# Minibinder mutations against a Hymenobacter DUF4258 protein

The target is a DUF4258 domain-containing protein from Hymenobacter.

Target sequence: MVCVSLELIAHVLQRLFTRGISVADVEETIHQGSIIKRYDDDKPFPSVLLLHFVLERPLHPVVAQDPATGICVAVTVYEPDPLLWNADFTEKIRT

Starting minibinder sequence: MSKLKKAVRKAIEEKIKEAKENGIKKVTLYVRVKEGGVIIAMQDENGNVDFFFVGEDYNDQDYDTPLLEFSITVDSDEELEKALKKIYKKL

Modelled complex:
Amino acid sequence: MVCVSLELIAHVLQRLFTRGISVADVEETIHQGSIIKRYDDDKPFPSVLLLHFVLERPLHPVVAQDPATGICVAVTVYEPDPLLWNADFTEKIRT
Amino acid sequence: MSKLKKAVRKAIEEKIKEAKENGIKKVTLYVRVKEGGVIIAMQDENGNVDFFFVGEDYNDQDYDTPLLEFSITVDSDEELEKALKKIYKKL
């Protein structure tokens, strides 16, 4: 996806440090990653769940984009748990 | 009242106070409740949006949780209390 700029909320920045994920890893995911879910009706802005592998680590950011400005906000970022996600990290394992 | 409920109230009250100090009269809150926390977007009447999170930790890797939406007049304690009561029921 293409963003005019990327904002990371303070909580996301704190969690990046505690999980060993860099801001650059998140930026790489947004620019090179695949959209695996779309939330076109999300408010206040439509959002997407992305997937990318950085040095073989899977990353899942949720990114909202203001359609008027093109500014993106990383609302959450995590490394998907292989016990909760399928082998490709594209779908949750059904219970 | 739980620690999380108190933190949610405080965070929302502080953001509404900031909006009021900037001349904003109405805001919309978009709220997602996660295990251990709350993701909130506050949109003012000019369309500006502030995203913030309240909570310590969460392990929930699912963004599909329902979105709660509240329109609040910044001077209305009643509208704020109604929104908080509905949010608290989900915590």

All structures and binding outcomes here are computed predictions, not measurements.

## Strands 2 and 3 of the binder

Q: Is the F51Y/N59M variant predicted to gain or lose affinity relative to the starting design?

A: It is predicted to gain affinity, and becomes the best design so far. Binder Y51 keeps the old ring's contacts with target V73 and V75, and trades P44 and F45 for I9. Binder F53 also settles against target V75 and T76. Position 59 makes no lasting contact before or after, but neither mutation can be credited alone.

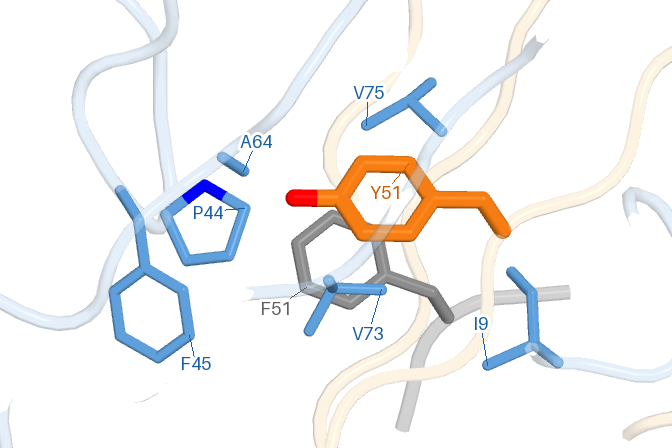
F51Y, with the old side chain in gray, the new one in orange, and target residues including I9, P44, F45, V73 and V75 in blue. Each close-up shows one of several predicted models, with close polar atoms joined by dashes; the description keeps to bonds found in a majority of the models.

Q: Before I order V49R with D50E, is the pair predicted to hurt binding?

A: Yes, predicted binding suffers badly. Binder V49 rests against target P44 and F45, whereas arginine keeps only F45. Binder position 50 loses a faint touch on target I9. A long, charged side chain may suit this nonpolar patch poorly, though the two effects cannot be separated.

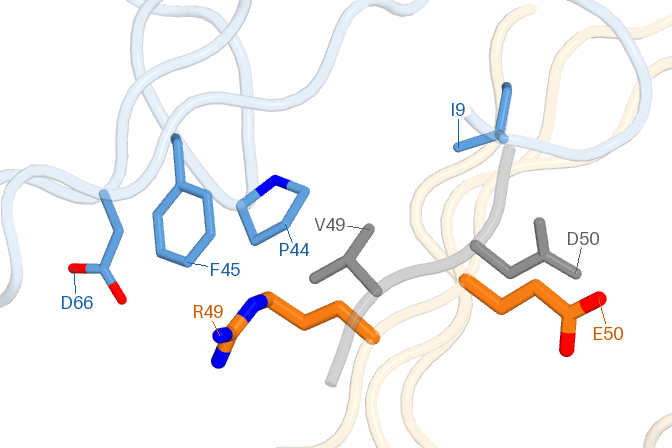
V49R and D50E with target I9, P44, F45 and D66.

Q: Is the A41Q/V49G variant modelled as a stronger or a weaker binder than the best design so far?

A: A much weaker one. Binder Q41 only grazes target K43 and P44, as alanine does, while G49 gives up the packing on target P44 and F45. Glycine also tends to destabilize strands, which may contribute, but the bulkier glutamine could share the blame.

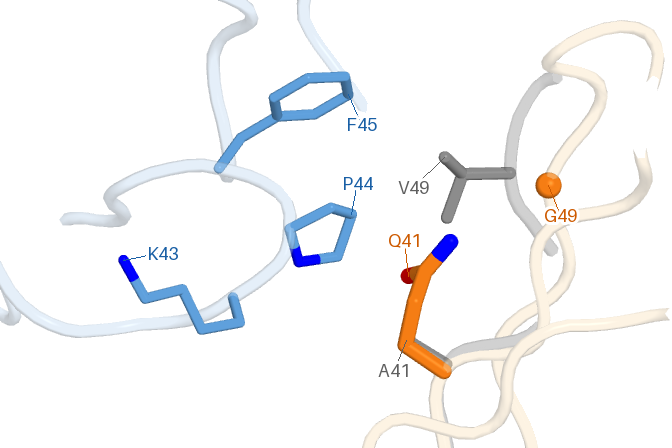
A41Q and V49G beside target K43, P44 and F45.

## Helix 2 and its surroundings

Q: What is the expected binding outcome of D60V?

A: Probably diminished binding. Binder D60, in helix 2, forms salt bridges with target R15 and R19 and a hydrogen bond to T76. Valine can make none of these and merely brushes target Y78. The binder shifts, and its F53 leaves target V75 and T76, suggesting that the acid helps seat the neighboring strand.

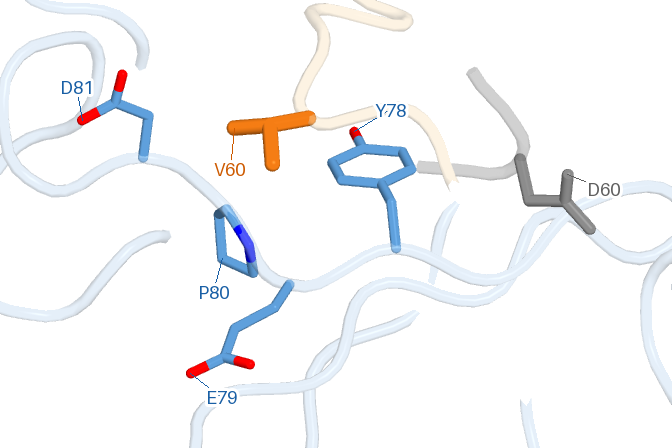
D60V near target Y78, E79, P80 and D81, with the old binder laid onto the new pose.

Q: Are Y30R, D50H and F53A together predicted to disrupt association with the target?

A: Yes, modelled association weakens. Binder R30, in strand 1, still lies against target K43 and P44, and binder H50 finds no stable partner. In strand 3, A53 retains target H11 but cannot reach V75 or T76. That lost packing is a plausible cause, although this variant does not isolate it.

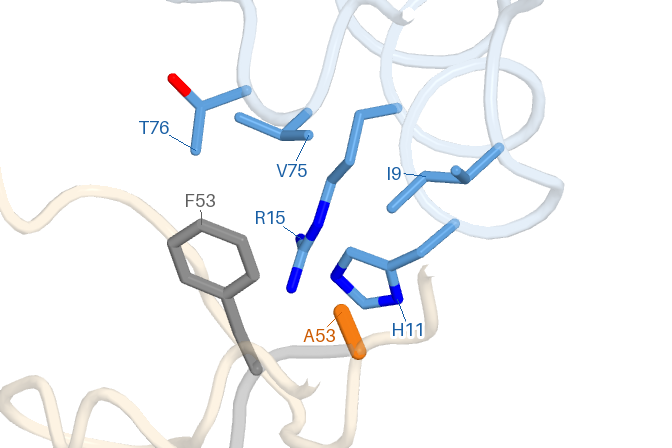
F53A with target I9, H11, R15, V75 and T76.

Q: I need a binder at least as good as the best design so far. Does Y63F clear that bar?

A: Yes, it roughly matches it in predicted binding, though it is not carried forward. In the loop after helix 2, binder F63 stays against target Y39 and V62. Without the hydroxyl it loses the hydrogen bond to target D42, but new packing on V75 and T76 may compensate.

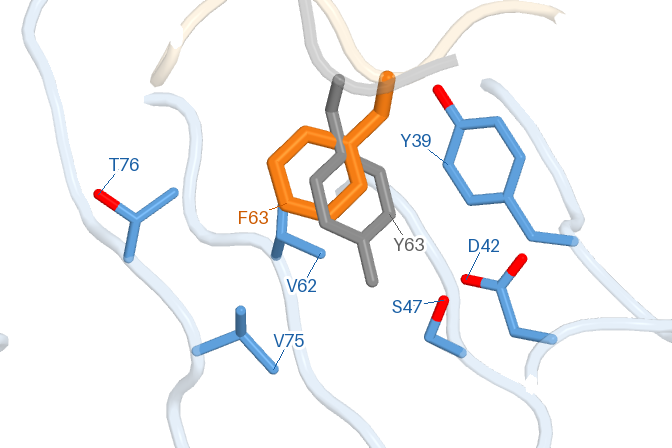
Y63F among target Y39, D42, V62, V75 and T76.

Q: Is the D60F/D62Y variant expected to gain or lose affinity?

A: It is expected to lose affinity. Binder F60 lies against target H11 and T76 but forfeits the salt bridges to R15 and R19. Binder Y62 only skims target K92, where aspartate forms an ion pair. Aromatic bulk seems a poor substitute for acids facing these basic residues.

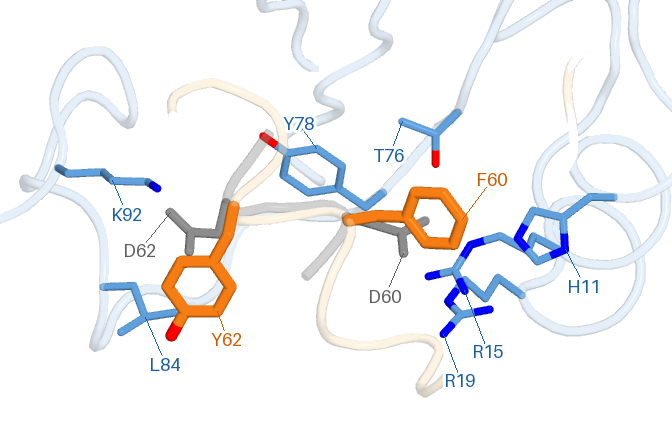
D60F and D62Y with target H11, R15, R19, T76 and K92.

Q: Before F53Y and T73S go on the order sheet, should I expect them to hurt binding?

A: No, the pair is predicted to be essentially neutral, and the best design so far stays. Binder Y53 keeps target H11 but loses V75 and T76, while binder position 73, in strand 4, remains out of contact. Binder D60 also loses its salt bridges. The contacts do not explain why these losses are tolerated.

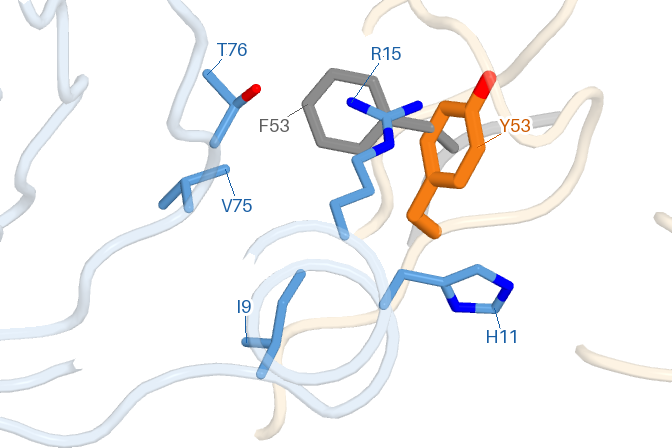
F53Y beside target I9, H11, R15, V75 and T76.

Q: Which better describes the R32N/D57Y/D60N variant, stronger or weaker than the best design so far?

A: Weaker, by prediction. Each mutation removes charge pairing: binder R32 with target D42, binder D57 with target R19, and binder D60 with target R15 and R19. Neither asparagine holds a contact, the tyrosine leans on target R15, and the binder moves. Poorer charge complementarity is a reasonable explanation for the combined effect.

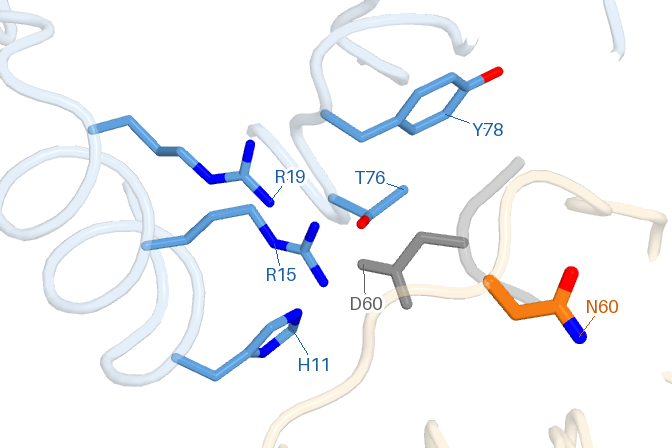
D60N with target H11, R15, R19, T76 and Y78.

## The target loop at P44 and F45

Q: What binding outcome is expected from V49A?

A: Probably improved binding, and this variant becomes the best design so far. Binder A49 keeps target F45 while releasing P44. Elsewhere, binder Y63 gains target V75, and binder E69 no longer sits near the like-charged target D42. A small nonpolar side chain may let the sheet settle more comfortably while still touching the loop, which glycine fails to do.

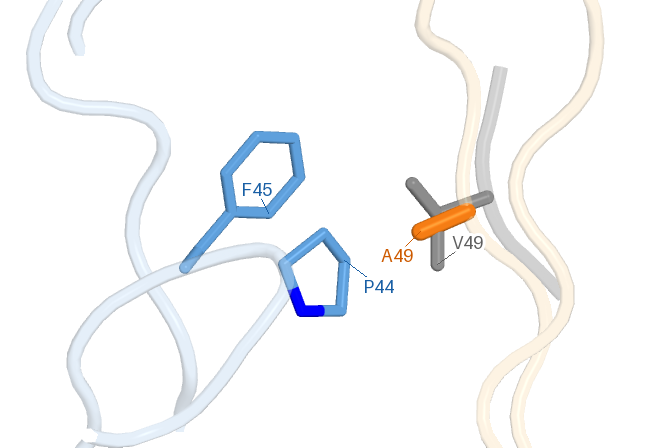
V49A next to target P44 and F45.

## The binder's helices and the loop at 63

Q: Does K15G with Y63L disrupt the modelled association?

A: Yes, association is predicted to weaken. Binder L63 keeps target Y39 but loses V62, V75 and the hydrogen bond to D42, and the binder shifts position. Since phenylalanine is tolerated, this site may prefer an aromatic ring. Binder position 15 has no lasting target contact, but glycine there could unsettle helix 1.

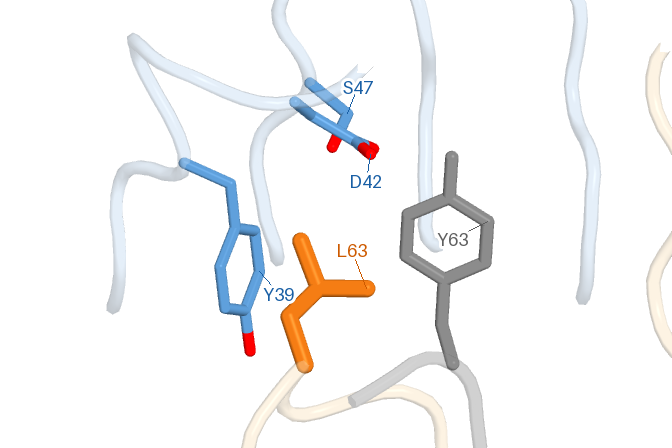
Y63L with target Y39, D42 and S47, the old binder overlaid on the new pose.

Q: I need to at least match the best design so far. Does D62S manage that?

A: No, its predicted binding falls short. Binder S62 still reaches target K92, but through a hydrogen bond in place of a salt bridge. This single mutation suggests that the negative charge itself matters opposite the lysine.

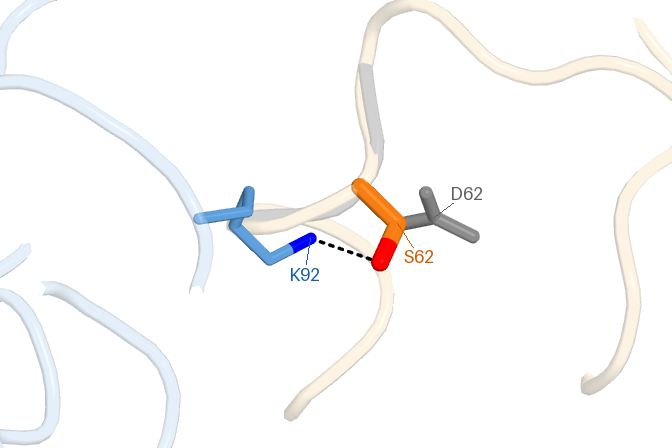
D62S facing target K92.

Q: Is the D57Y variant predicted to gain or lose affinity?

A: It is predicted to lose affinity. Binder D57 hardly meets target R19 in the best design so far, whereas tyrosine lies against that arginine and hydrogen-bonds to it. These added contacts do not account for the decline. Losing a negative charge near target R15 and R19 might.

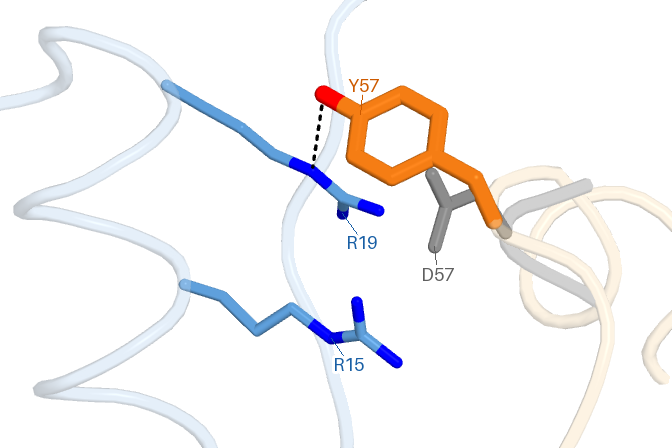
D57Y beside target R15 and R19.

Q: Before I order Q61E, is it expected to hurt binding?

A: Yes, computed binding suffers. Binder E61 preserves the packing on target Y78 and the hydrogen bonds to W85, K92 and the D81 backbone. A negative charge may be unwelcome so near target E79 and D81. Binder D60 also loses its hydrogen bond to target T76.

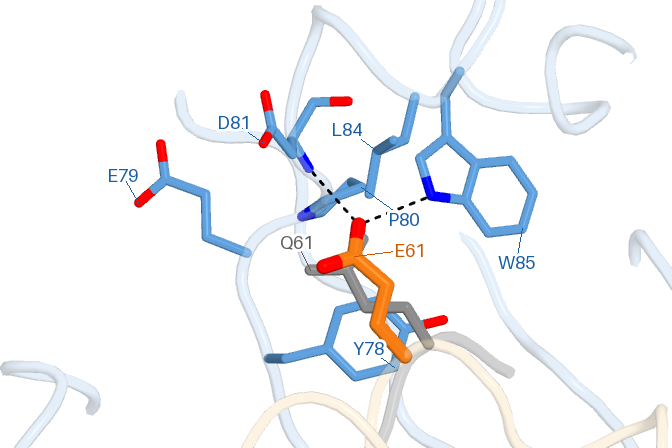
Q61E among target Y78, E79, D81 and W85.

## The binder's sheet and helix 2 around target V75 and T76

Q: Is F53M predicted to bind more strongly or more weakly than the best design so far?

A: More weakly. Binder M53 holds on to target H11 and T76 but not V75. Flexible methionine may fill this space less well than a ring. Losing V75 is unlikely to be the whole reason, because the variant carrying F53Y loses it without an evident penalty.

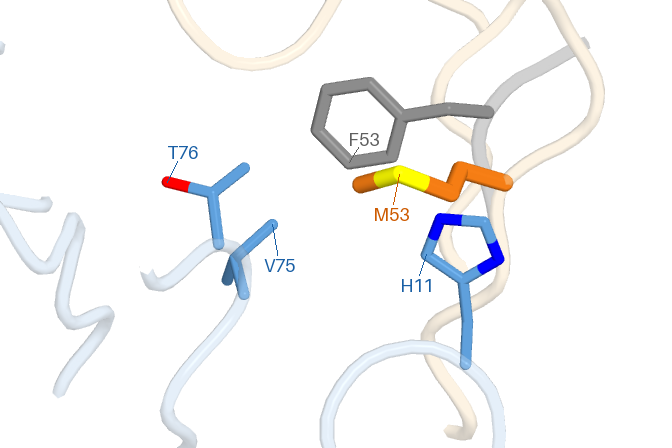
F53M with target H11, V75 and T76.

Q: What is the expected outcome of combining Y51K with F53M?

A: Probably greatly diminished binding. Binder Y51 spans target I9, P44, V73 and V75, and lysine retains only V75. Binder M53 again touches target H11 and T76, while binder A49 loses target F45. The drop exceeds that of F53M alone, suggesting that a charge fits this hydrophobic surface poorly.

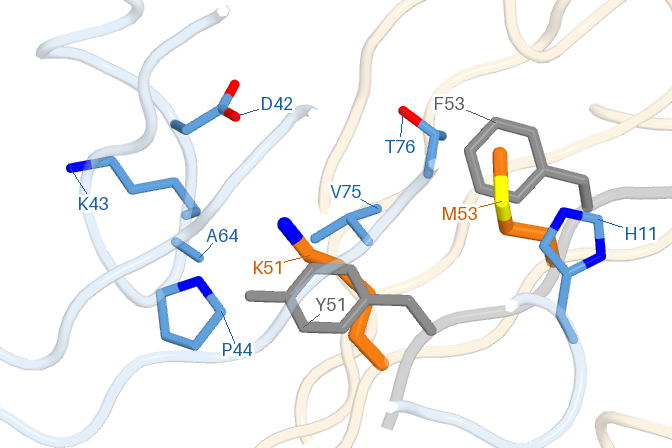
Y51K and F53M with target residues including H11, P44, V75 and T76.

Q: Do Y30F, K34F and D60E together disrupt association?

A: No, predicted association is promoted, and all three join the best design so far. Binder E60 keeps the salt bridge to target R19 and packing on T76, loses R15, and now reaches Y78 and hydrogen-bonds to H11. Binder F30 preserves the contacts with target K43 and P44, and binder position 34 stays off the interface. The longer acid is an appealing explanation, but it is not tested alone.

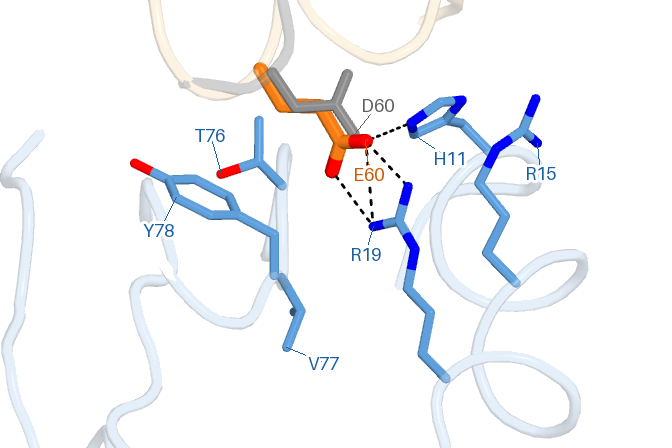
D60E among target H11, R15, R19, T76 and Y78.

Q: I want nothing weaker than the best design so far. Does the F53G/Q61N variant qualify?

A: No, it is predicted to fall short. Binder N61 keeps glutamine's partners and adds target L84. Binder G53, however, loses target V75 and T76 and only grazes I9 and H11, while binder E60 lets go of target H11 and T76. The missing ring looks the likelier cause, though both mutations may contribute.

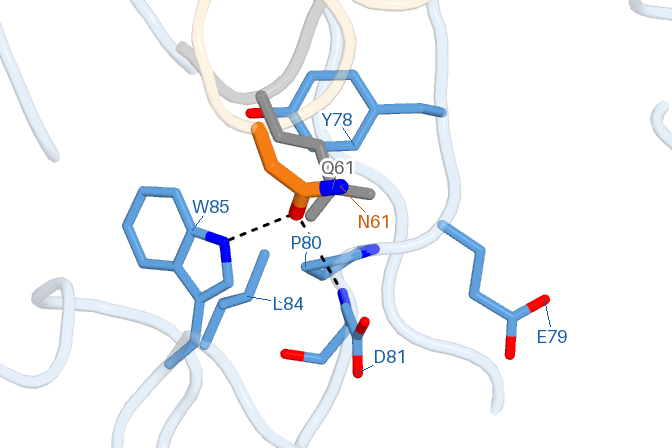
Q61N with target Y78, D81, L84 and W85.

Q: Is the Y51F/F53L variant expected to gain or lose affinity?

A: Likely neither; predicted affinity holds, and the pair is not adopted. Binder F51 loses target I9 but still covers P44, F45, A64, V73 and V75, so the hydroxyl appears dispensable here. Binder L53 keeps only target H11, losing I9, V75 and T76. The contacts leave it unclear why this is tolerated when F53M is not.

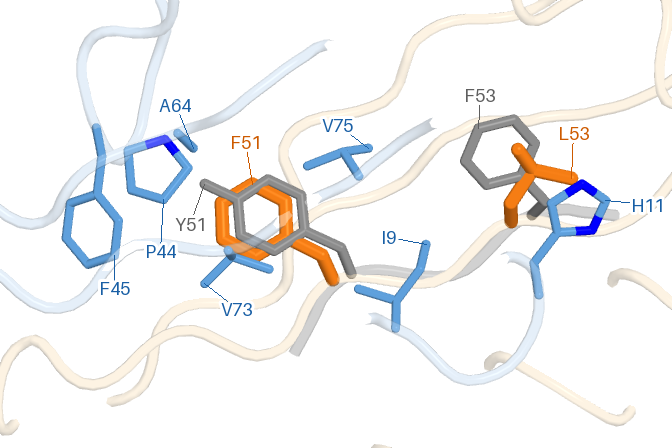
Y51F and F53L with target I9, H11, P44, F45, A64, V73 and V75.

## What this target wants from a binder

The best design overall is the Y30F/K34F/D60E variant, which also inherits F51Y, N59M and V49A. It is predicted to bind far better than the starting design, and its interface is modelled with confidence.

Final sequence: MSKLKKAVRKAIEEKIKEAKENGIKKVTLFVRVFEGGVIIAMQDENGNADYFFVGEDYMEQDYDTPLLEFSITVDSDEELEKALKKIYKKL

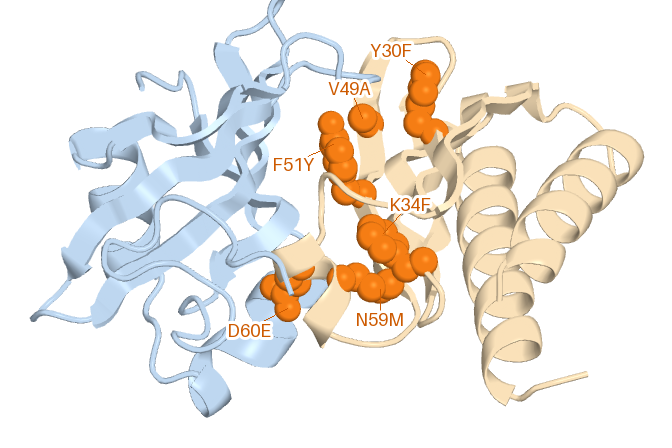
The final complex, with the target in pale blue, the binder in pale orange, and side chains that differ from the start as orange spheres.

The predictions favor a nonpolar face on the binder's strand 3. Position 51 suits tyrosine or phenylalanine, spread over target P44, F45, A64, V73 and V75. Binder position 53 suits phenylalanine against target I9, H11, V75 and T76, with tyrosine and leucine tolerated in the combinations tried. At binder position 49, alanine against target F45 is preferred to valine.

Along helix 2, they favor acids facing the target's basic residues: binder D57 and E60 near target R15 and R19, and binder D62 opposite target K92. Binder position 61 does best as a neutral glutamine beside target Y78, D81 and W85, and binder position 63 as an aromatic ring on target Y39 and V62. The final model also pairs binder R32 with target D42 and binder D64 with target K37, though neither pairing is tested alone.

The predictions disfavor removing the binder's helix 2 acids, adding an acid at 61, or placing methionine at 53. Variants with arginine or glycine at 49, lysine at 51, alanine or glycine at 53, or leucine at 63 also fare poorly, although each carries other mutations. Extra contacts alone do not ensure better predicted binding, as D57Y shows.